Designing a nanobody against a Gammaproteobacteria thioesterase

A leucine on one of the target's helices is the most distinctive residue of this site, touched by side chains from the starting nanobody's framework, CDR1 and CDR3. The target is a thioesterase from a Gammaproteobacteria bacterium. All structures and binding effects described here come from computation, and none has been measured.

Target sequence: MFSTTLPIYIEHINYGHHLAHDKLITLMHEARLQFFDRLGQSEMDFYGISLIMKSLTVNYRQEAFRGDKLTFALTIREVRGSAFMLHYDIRNQHNEAIADAQIVLVGYDYGKRRVARLPDLCRQALTSQGNDA

Starting nanobody: QVQLQESGGGLVQAGGSLRLSCAAAGRNFWFKVMGWFRQAPGKEREFVGTMNARNDAAYYADSVKGRFIISRDNAKNTVYLQMNSLKPEDTAVYYCAATVTDLGTGEIQDYWGQGTQVTVSS

In silico complex, binder last:
């Protein structure tokens, strides 16, 4: 499991004075990039393959406000031949659930413009790290 | 086609060191990522570490971090695993793996070595 804490600034706040739903998705993206950075990987070169997002589901539990510090905890789930899932547990500084989410990431061949199989090394590395040894 | 061959395994006392080599043979390929995995008897294959070919950045499993070092020699198409401060729980068959780009087809391909036994005695 990987986690990172991101502060909520004024730029993240909507008309109703709380964290905007789309800004949460942007913060989730930053969190996953930090996770990949710790692995020495990137979205364009992830164990030898590019990744794209196939799907995103967010369950909003409670509002967040400017000055909050959100901790994003990421878990690798359901590693498959061409895809894997990242699960997010998102909590504020009081350990209250702000949201939970999951994304499906798929291997992608930009040259052929199609979904591609994750290399064996990639799938094995993800499986090992998902078990949090 | 690319073939990976590990060497350098053997018997070593706890606290000792060993260097594994993984020689790549073949034509018209570039490494994308290289890695080491291990499998102890009765256990599932376990991640040890990887190195990105682009920048030589390495990442290690927590169980070996600070003790094992991945390096490579591009002139020899060889990847190394330096194993220091060895423990009995490091006893396993060690496999090298690589993801490459086949320069003739542009395809991403996986290769695994046959494995080399490392035995750490107390």
């Amino acid at each position: 499991m990987f986690s990172t804490t991101l502060p909520i600034y004024i730029e993240h706040i909507n008309y109703g004075h709380h964290l905007a739903h789309d800004k949460l998705i942007t913060l989730m993206h930053e969190a996953r990039l930090q996770f990949f950075d710790r692995l020495g990987q990137s979205e364009m070169d992830f164990y030898g393959i590019s990744l794209i997002m196939k799907s995103l589901t967010v369950n909003y539990r409670q509002e967040a406000f400017r000055g909050d510090k959100l901790t994003f905890a990421l878990t690798i789930r359901e590693v498959r031949g061409s895809a894997f899932m990242l699960h997010y547990d998102i909590r504020n500084q009081h350990n209250e659930a702000i949201a939970d989410a999951q994304i499906v990431l798929v291997g992608y061949d930009y040259g052929k413009r199609r979904v591609a199989r994750l290399p064996d090394l990639c799938r094995q590395a993800l499986t090992s790290q998902g078990n949090d040894a | 086609q690319v073939q990976l061959q590990e060497s350098g395994g053997g018997l070593v006392q706890a606290g000792g060191s060993l260097r594994l080599s993984c020689a790549a043979a073949g034509r018209n390929f570039w490494f994308k990522v290289m890695g080491w995995f291990r499998q102890a008897p009765g256990k599932e294959r376990e991640f040890v570490g990887t190195m990105n070919a682009r920048n030589d950045a390495a990442y290690y499993a927590d169980s070996v971090k600070g003790r094992f070092i991945i390096s490579r020699d591009n002139a020899k198409n060889t990847v190394y695993l330096q194993m220091n401060s060895l423990k009995p729980e490091d006893t396993a068959v060690y496999y090298c793996a690589a993801t490459v780009t086949d320069l003739g087809t542009g395809e991403i391909q996986d290769y695994w070595g046959q494995g080399t036994q490392v035995t750490v005695s107390s």

Residues are numbered sequentially along each chain, without an antibody numbering scheme. The central leucine is target Leu121, which meets binder Val33, Phe37 and Ala97. The binder's CDR2 faces the target stretch from Arg38 to Tyr47, while CDR3 reaches Lys112, Pro119 and Asp120. Each step modifies the incumbent, the best design so far, and is judged against it.

Step 1. How does binding shift, if at all, when binder Asn28 in CDR1 goes to Gly? Prediction: It doesn't shift appreciably. Neither residue makes lasting contact with the target, so removing the amide side chain appears to cost the interface nothing. The starting design remains the incumbent.

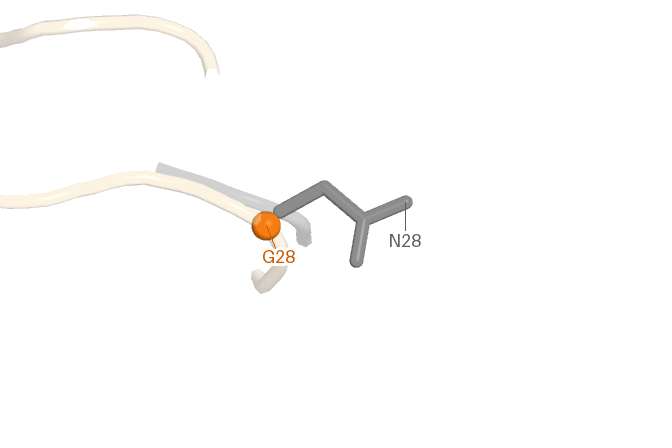
Asn28 to Gly, with the old side chain gray and the new residue orange; target residues are blue in these close-ups, but none is near enough to appear here. Only one of the repeated predictions is pictured each time, with dashes for its possible hydrogen bonds; the text goes by what most predictions agree on, which may be fewer bonds.

Step 2. Is binding diminished by changing binder Asn52 to Tyr in CDR2? Prediction: Yes, diminished. Asn52 hydrogen-bonds to target Gln41 and to the backbone of target Gly40. The tyrosine variant yields no reliable model of the complex, so its contacts are unknown, though a large ring may be a poor replacement for a short amide here. Asn52 stays.

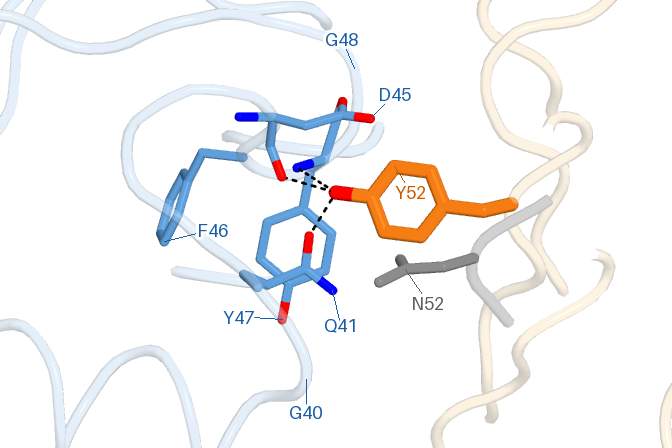
Asn52 to Tyr, beside target Gly40, Gln41, Asp45 and Tyr47.

Step 3. Sort binder Val33 to Leu, in CDR1, into one of three bins: stronger binder, weaker binder, or no change. Prediction: Weaker binder. Leucine rests against target Tyr47 and Leu121 just as valine does, but its neighbors change. Binder Thr50 leaves target Tyr47, and binder Asn52 trades its hydrogen bonds with target Gly40 and Gln41 for bonding to Asp45. The longer side chain may nudge CDR2 out of place, and valine is retained.

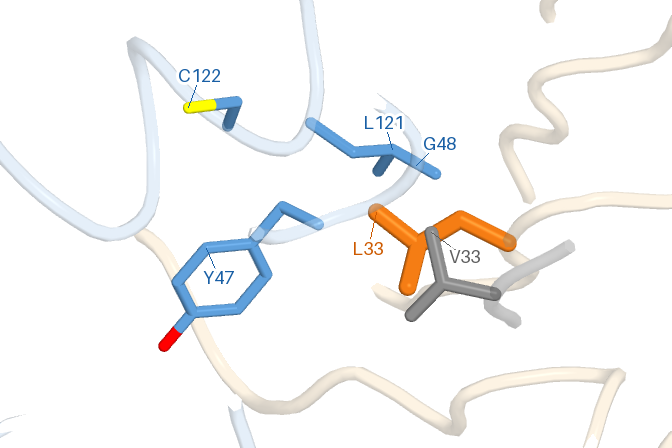
Val33 to Leu, with target Tyr47, Gly48, Leu121 and Cys122.

Step 4. Say we engineer Tyr59 to Pro in CDR2 and Ala97 to Leu in CDR3 into the binder. Gain, loss, or no real change? Prediction: A large loss. Tyr59 lies against target Arg38, Leu39 and Gln129, and Ala97 touches target Leu121. The variant cannot be placed on the target with confidence. Proline removes a broad ring and constrains the backbone, while leucine may crowd a space suited to a methyl group. Either could be responsible, and neither is kept.

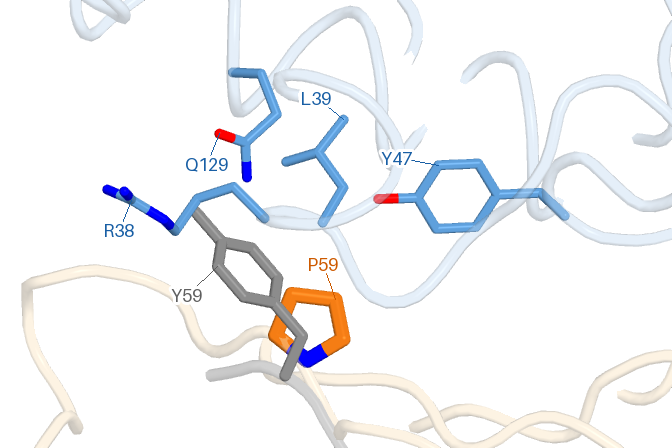
Tyr59 to Pro, with target Arg38, Leu39, Tyr47 and Gln129.

Step 5. Which way does binding move, if at all, with binder Ala97 to Pro alone, at the base of CDR3? Prediction: It moves sharply downward. Alanine sits against target Leu121, whereas the proline variant has no dependable bound structure. Proline lacks a backbone NH and may distort the strand leading into CDR3, so the cause could lie in the nanobody's own fold. Ala97 stays.

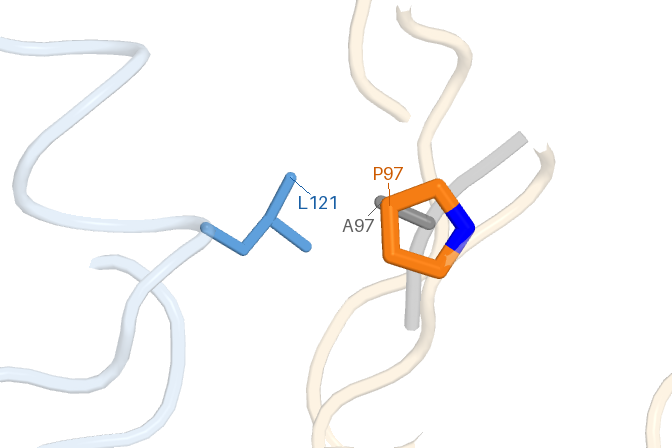
Ala97 to Pro, next to target Leu121.

Step 6. Is binding reduced when binder Trp30 to Arg and Phe31 to Trp are made together in CDR1? Prediction: No; it is enhanced. Neither position steadily touches the target before or after. Elsewhere, binder Thr99 now meets target Gly48, and binder Glu107 lies more closely against target Lys112. An indirect effect on loop shape is possible, but neither substitution can be credited alone. The pair enters the incumbent.

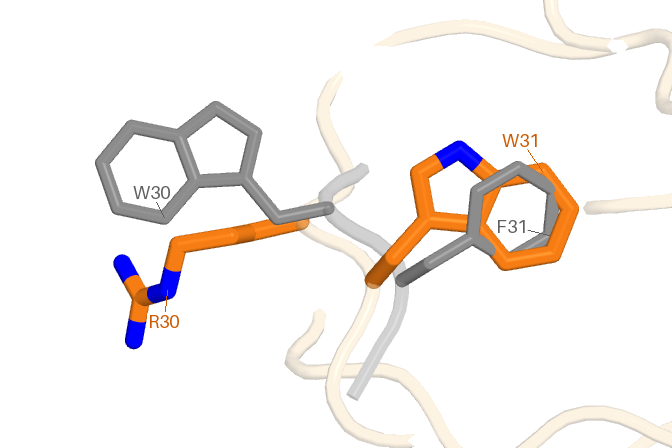
Trp30 to Arg and Phe31 to Trp, with no target residue close enough to draw.

Step 7. Where does binder Ala57 to Ile in CDR2 belong: stronger, weaker, or unchanged? Prediction: Essentially unchanged. Like alanine, the larger isoleucine finds no consistent partner on the target. The packing gained in step 6 disappears without an evident penalty, which cautions against using it to explain that improvement. The incumbent keeps Ala57.

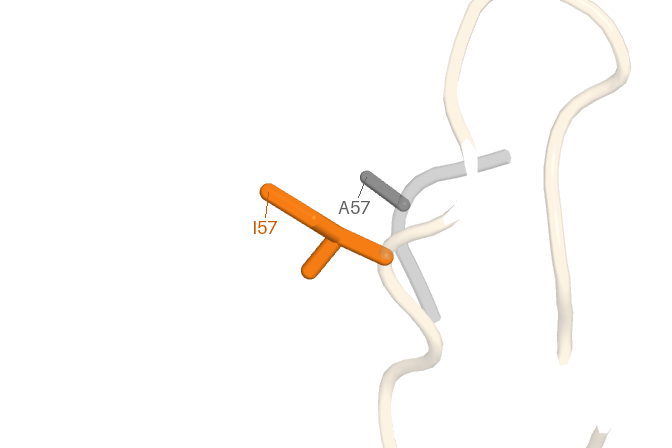
Ala57 to Ile, with no target residue within drawing range.

Step 8. Suppose the binder's CDR3 carries both Glu107 to Trp and Asp110 to Tyr. Does binding gain, lose, or hold steady? Prediction: It loses heavily. Glu107 forms salt bridges with target Lys112 and Arg114. Asp110 pairs with target Arg117, touches Pro119 and Asp120, and hydrogen-bonds to the Asp120 backbone. No trustworthy arrangement emerges for the aromatic variant. Although these acids also lie near target Asp109 and Asp120, respectively, their attraction to the basic residues plausibly outweighs that repulsion. Added bulk may matter too, and the substitutions' effects cannot be separated. Both are dropped.

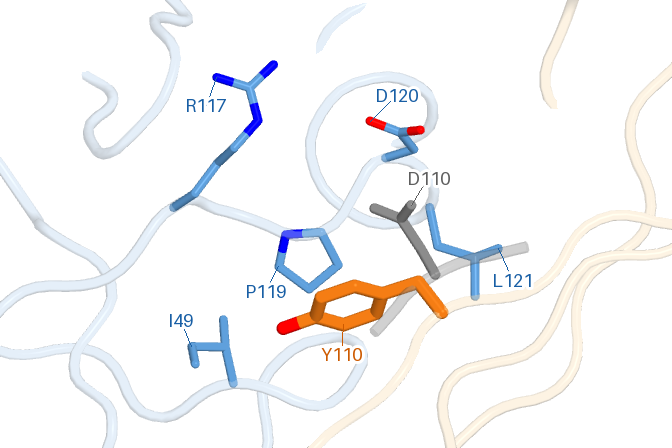
Asp110 to Tyr, with target Ile49, Arg117, Pro119, Asp120 and Leu121.

Step 9. How does binding respond, if at all, to binder Thr99 to Val in CDR3? Prediction: It shifts upward. Threonine hydrogen-bonds to the backbone of target Tyr47 and touches Gly48 and Pro119. Valine gives up the hydrogen bond, keeps that packing and adds target Leu121. The side chains are similar in shape, with a methyl replacing a hydroxyl, so this spot appears to reward nonpolar surface more than the polar bond. Val99 joins the incumbent.

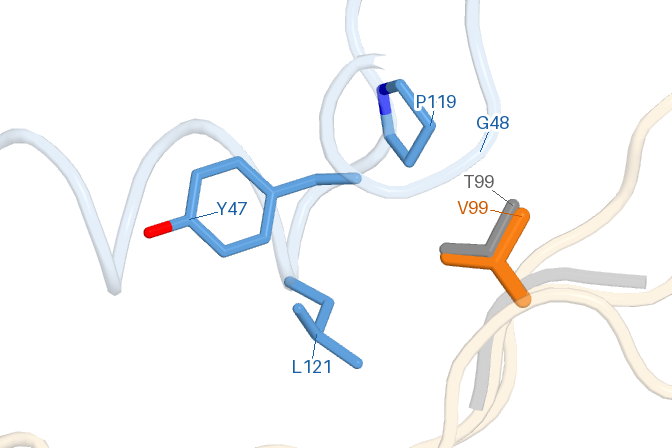
Thr99 to Val, among target Tyr47, Gly48, Pro119 and Leu121.

Step 10. Is binding diminished in the variant with binder Tyr59 to Phe in CDR2? Prediction: No, it is about the same. In the incumbent, tyrosine now rests on target Leu39 and Gly40, and phenylalanine does likewise. The ring seems to provide the useful surface, with the hydroxyl contributing little. With nothing gained, Tyr59 remains.

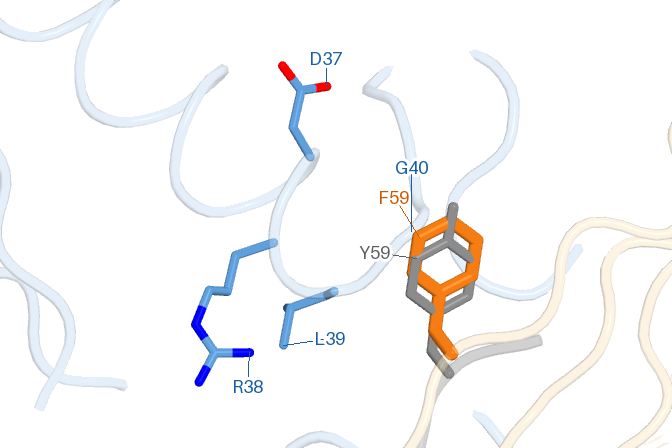
Tyr59 to Phe, beside target Asp37, Arg38, Leu39 and Gly40.

Step 11. Would you class binder Ala58 to Thr, in CDR2, as a stronger binder, a weaker binder, or no change? Prediction: Stronger binder. Neither residue holds a contact with the target. Neighboring binder Ala57 comes to touch target Gly40 as binder Tyr59 leaves it, while binder Phe47 parts from target Gln129 and binder Thr50 from target Tyr47. These exchanges do not explain the gain, though threonine's preference for extended strands might steady CDR2. Thr58 is carried forward.

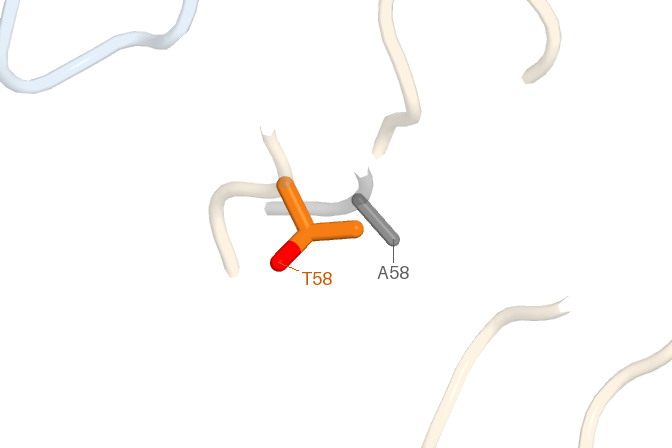
Ala58 to Thr, with no target residue near enough to show.

Step 12. Say we put Asn52 to Tyr into CDR2 of the present incumbent. Gain, loss, or no real change? Prediction: Loss. This time the contacts can be read. Tyrosine still hydrogen-bonds to target Gln41, packs against Gln41 and Asp45, and bonds to the backbone of Asp45 and Tyr47. However, asparagine's bond to the target Gly40 backbone is gone, as are binder Ala57's contact with Gly40 and binder Arg54's salt bridge with target Asp45. The ring seems to make its new contacts at the expense of a better CDR2 arrangement. Asn52 is retained.

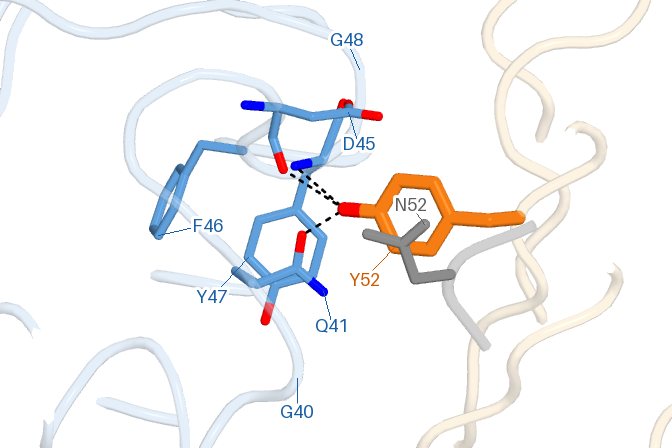
Asn52 to Tyr, with target Gly40, Gln41, Asp45, Phe46, Tyr47 and Gly48.

Step 13. What happens to binding when Asn52 to Gln and Tyr59 to Leu are combined in the binder's CDR2? Prediction: It shifts far downward. The longer glutamine hydrogen-bonds to target Gln41 and Asp45 but misses the Gly40 backbone that asparagine reaches. Tyr59 here spans target Arg38, Leu39 and Gln129, whereas leucine touches only Leu39. Both the altered reach and the missing ring could contribute, in unknown shares. The incumbent stands.

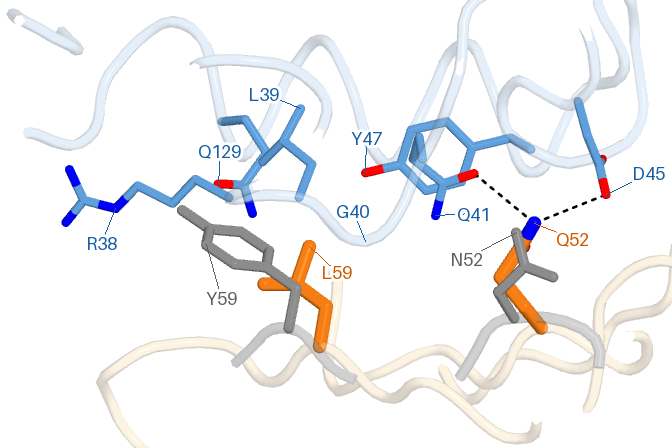
Asn52 to Gln and Tyr59 to Leu, with target Arg38, Leu39, Gly40, Gln41, Asp45 and Gln129.

Step 14. Is binding weakened by binder Asn52 to Glu in CDR2 together with Ile108 to Asp in CDR3? Prediction: Yes, greatly. Glutamate loses asparagine's hydrogen bonds to target Gly40 and Gln41 and brings a negative charge close to target Asp45. Ile108 packs against target Ile49, but aspartate keeps no steady contact. Charge repulsion and lost hydrophobic packing are both plausible causes, and neither substitution is adopted.

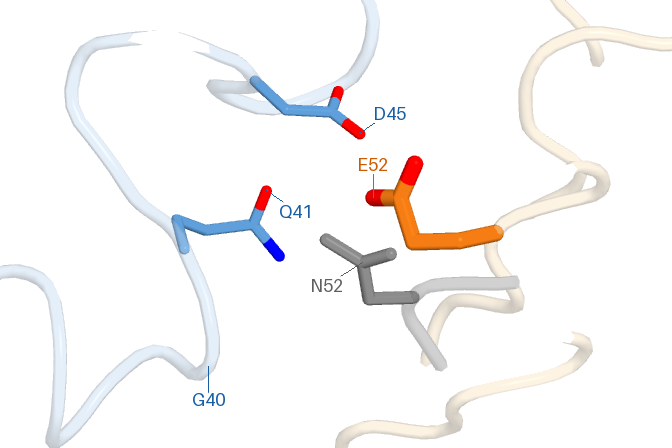
Asn52 to Glu, near target Gly40, Gln41 and Asp45.

Step 15. Which bin fits binder Ile108 to Val in CDR3: stronger binder, weaker binder, or no change? Prediction: No real change. Valine is a carbon smaller but still meets target Ile49, suggesting that either branched, nonpolar side chain serves here. Ile108 stays.

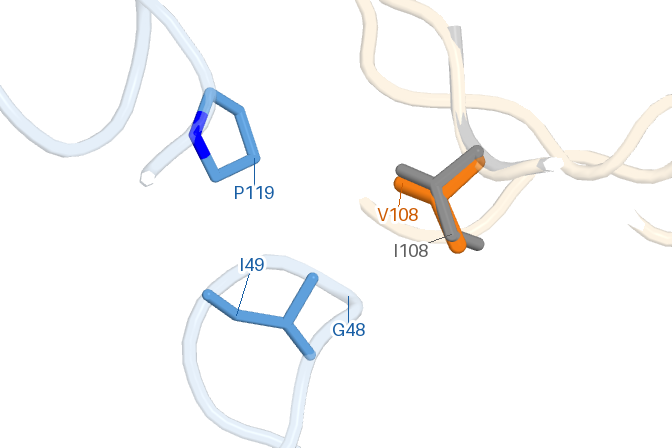
Ile108 to Val, with target Gly48, Ile49 and Pro119.

The best design overall is the one from step 11, carrying Trp30 to Arg, Phe31 to Trp, Ala58 to Thr and Thr99 to Val. It is predicted to bind far better than the starting nanobody, and its interface is modelled with confidence.

Final nanobody: QVQLQESGGGLVQAGGSLRLSCAAAGRNFRWKVMGWFRQAPGKEREFVGTMNARNDATYYADSVKGRFIISRDNAKNTVYLQMNSLKPEDTAVYYCAAVVTDLGTGEIQDYWGQGTQVTVSS

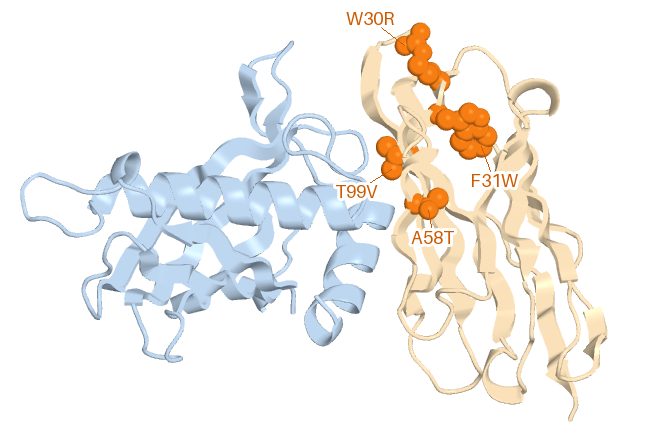
The whole final complex, with the target pale blue, the binder pale orange and the side chains that differ from the start as orange spheres.

What does this target want from a binder? The predictions favor compact nonpolar side chains around target Leu121: binder Val33, Ala97 and Val99, with framework Phe37 alongside. Framework Phe47 and Trp112 extend the interface to target Ala125 and Ser128, and to Asp120 and Gln124, although these framework positions are not varied here. In CDR2, the predictions favor the short amide of Asn52 at target Gly40 and Gln41, Arg54 paired with target Asp45, and an aromatic ring at 59 against target Leu39. In CDR3, they favor isoleucine or valine at 108 against target Ile49, and keeping Glu107 by target Lys112 and Asp110 by the target Asp120 backbone. Arg30 with Trp31, and Thr58, are also favored, apparently through indirect effects.

The predictions argue against leucine at binder position 33, proline at 97 and tyrosine at 52. On the less direct evidence of paired substitutions, they also discourage longer or acidic residues at 52, loss of the ring at 59, leucine at 97, an acid at 108, and replacing the acids at 107 and 110 with aromatics.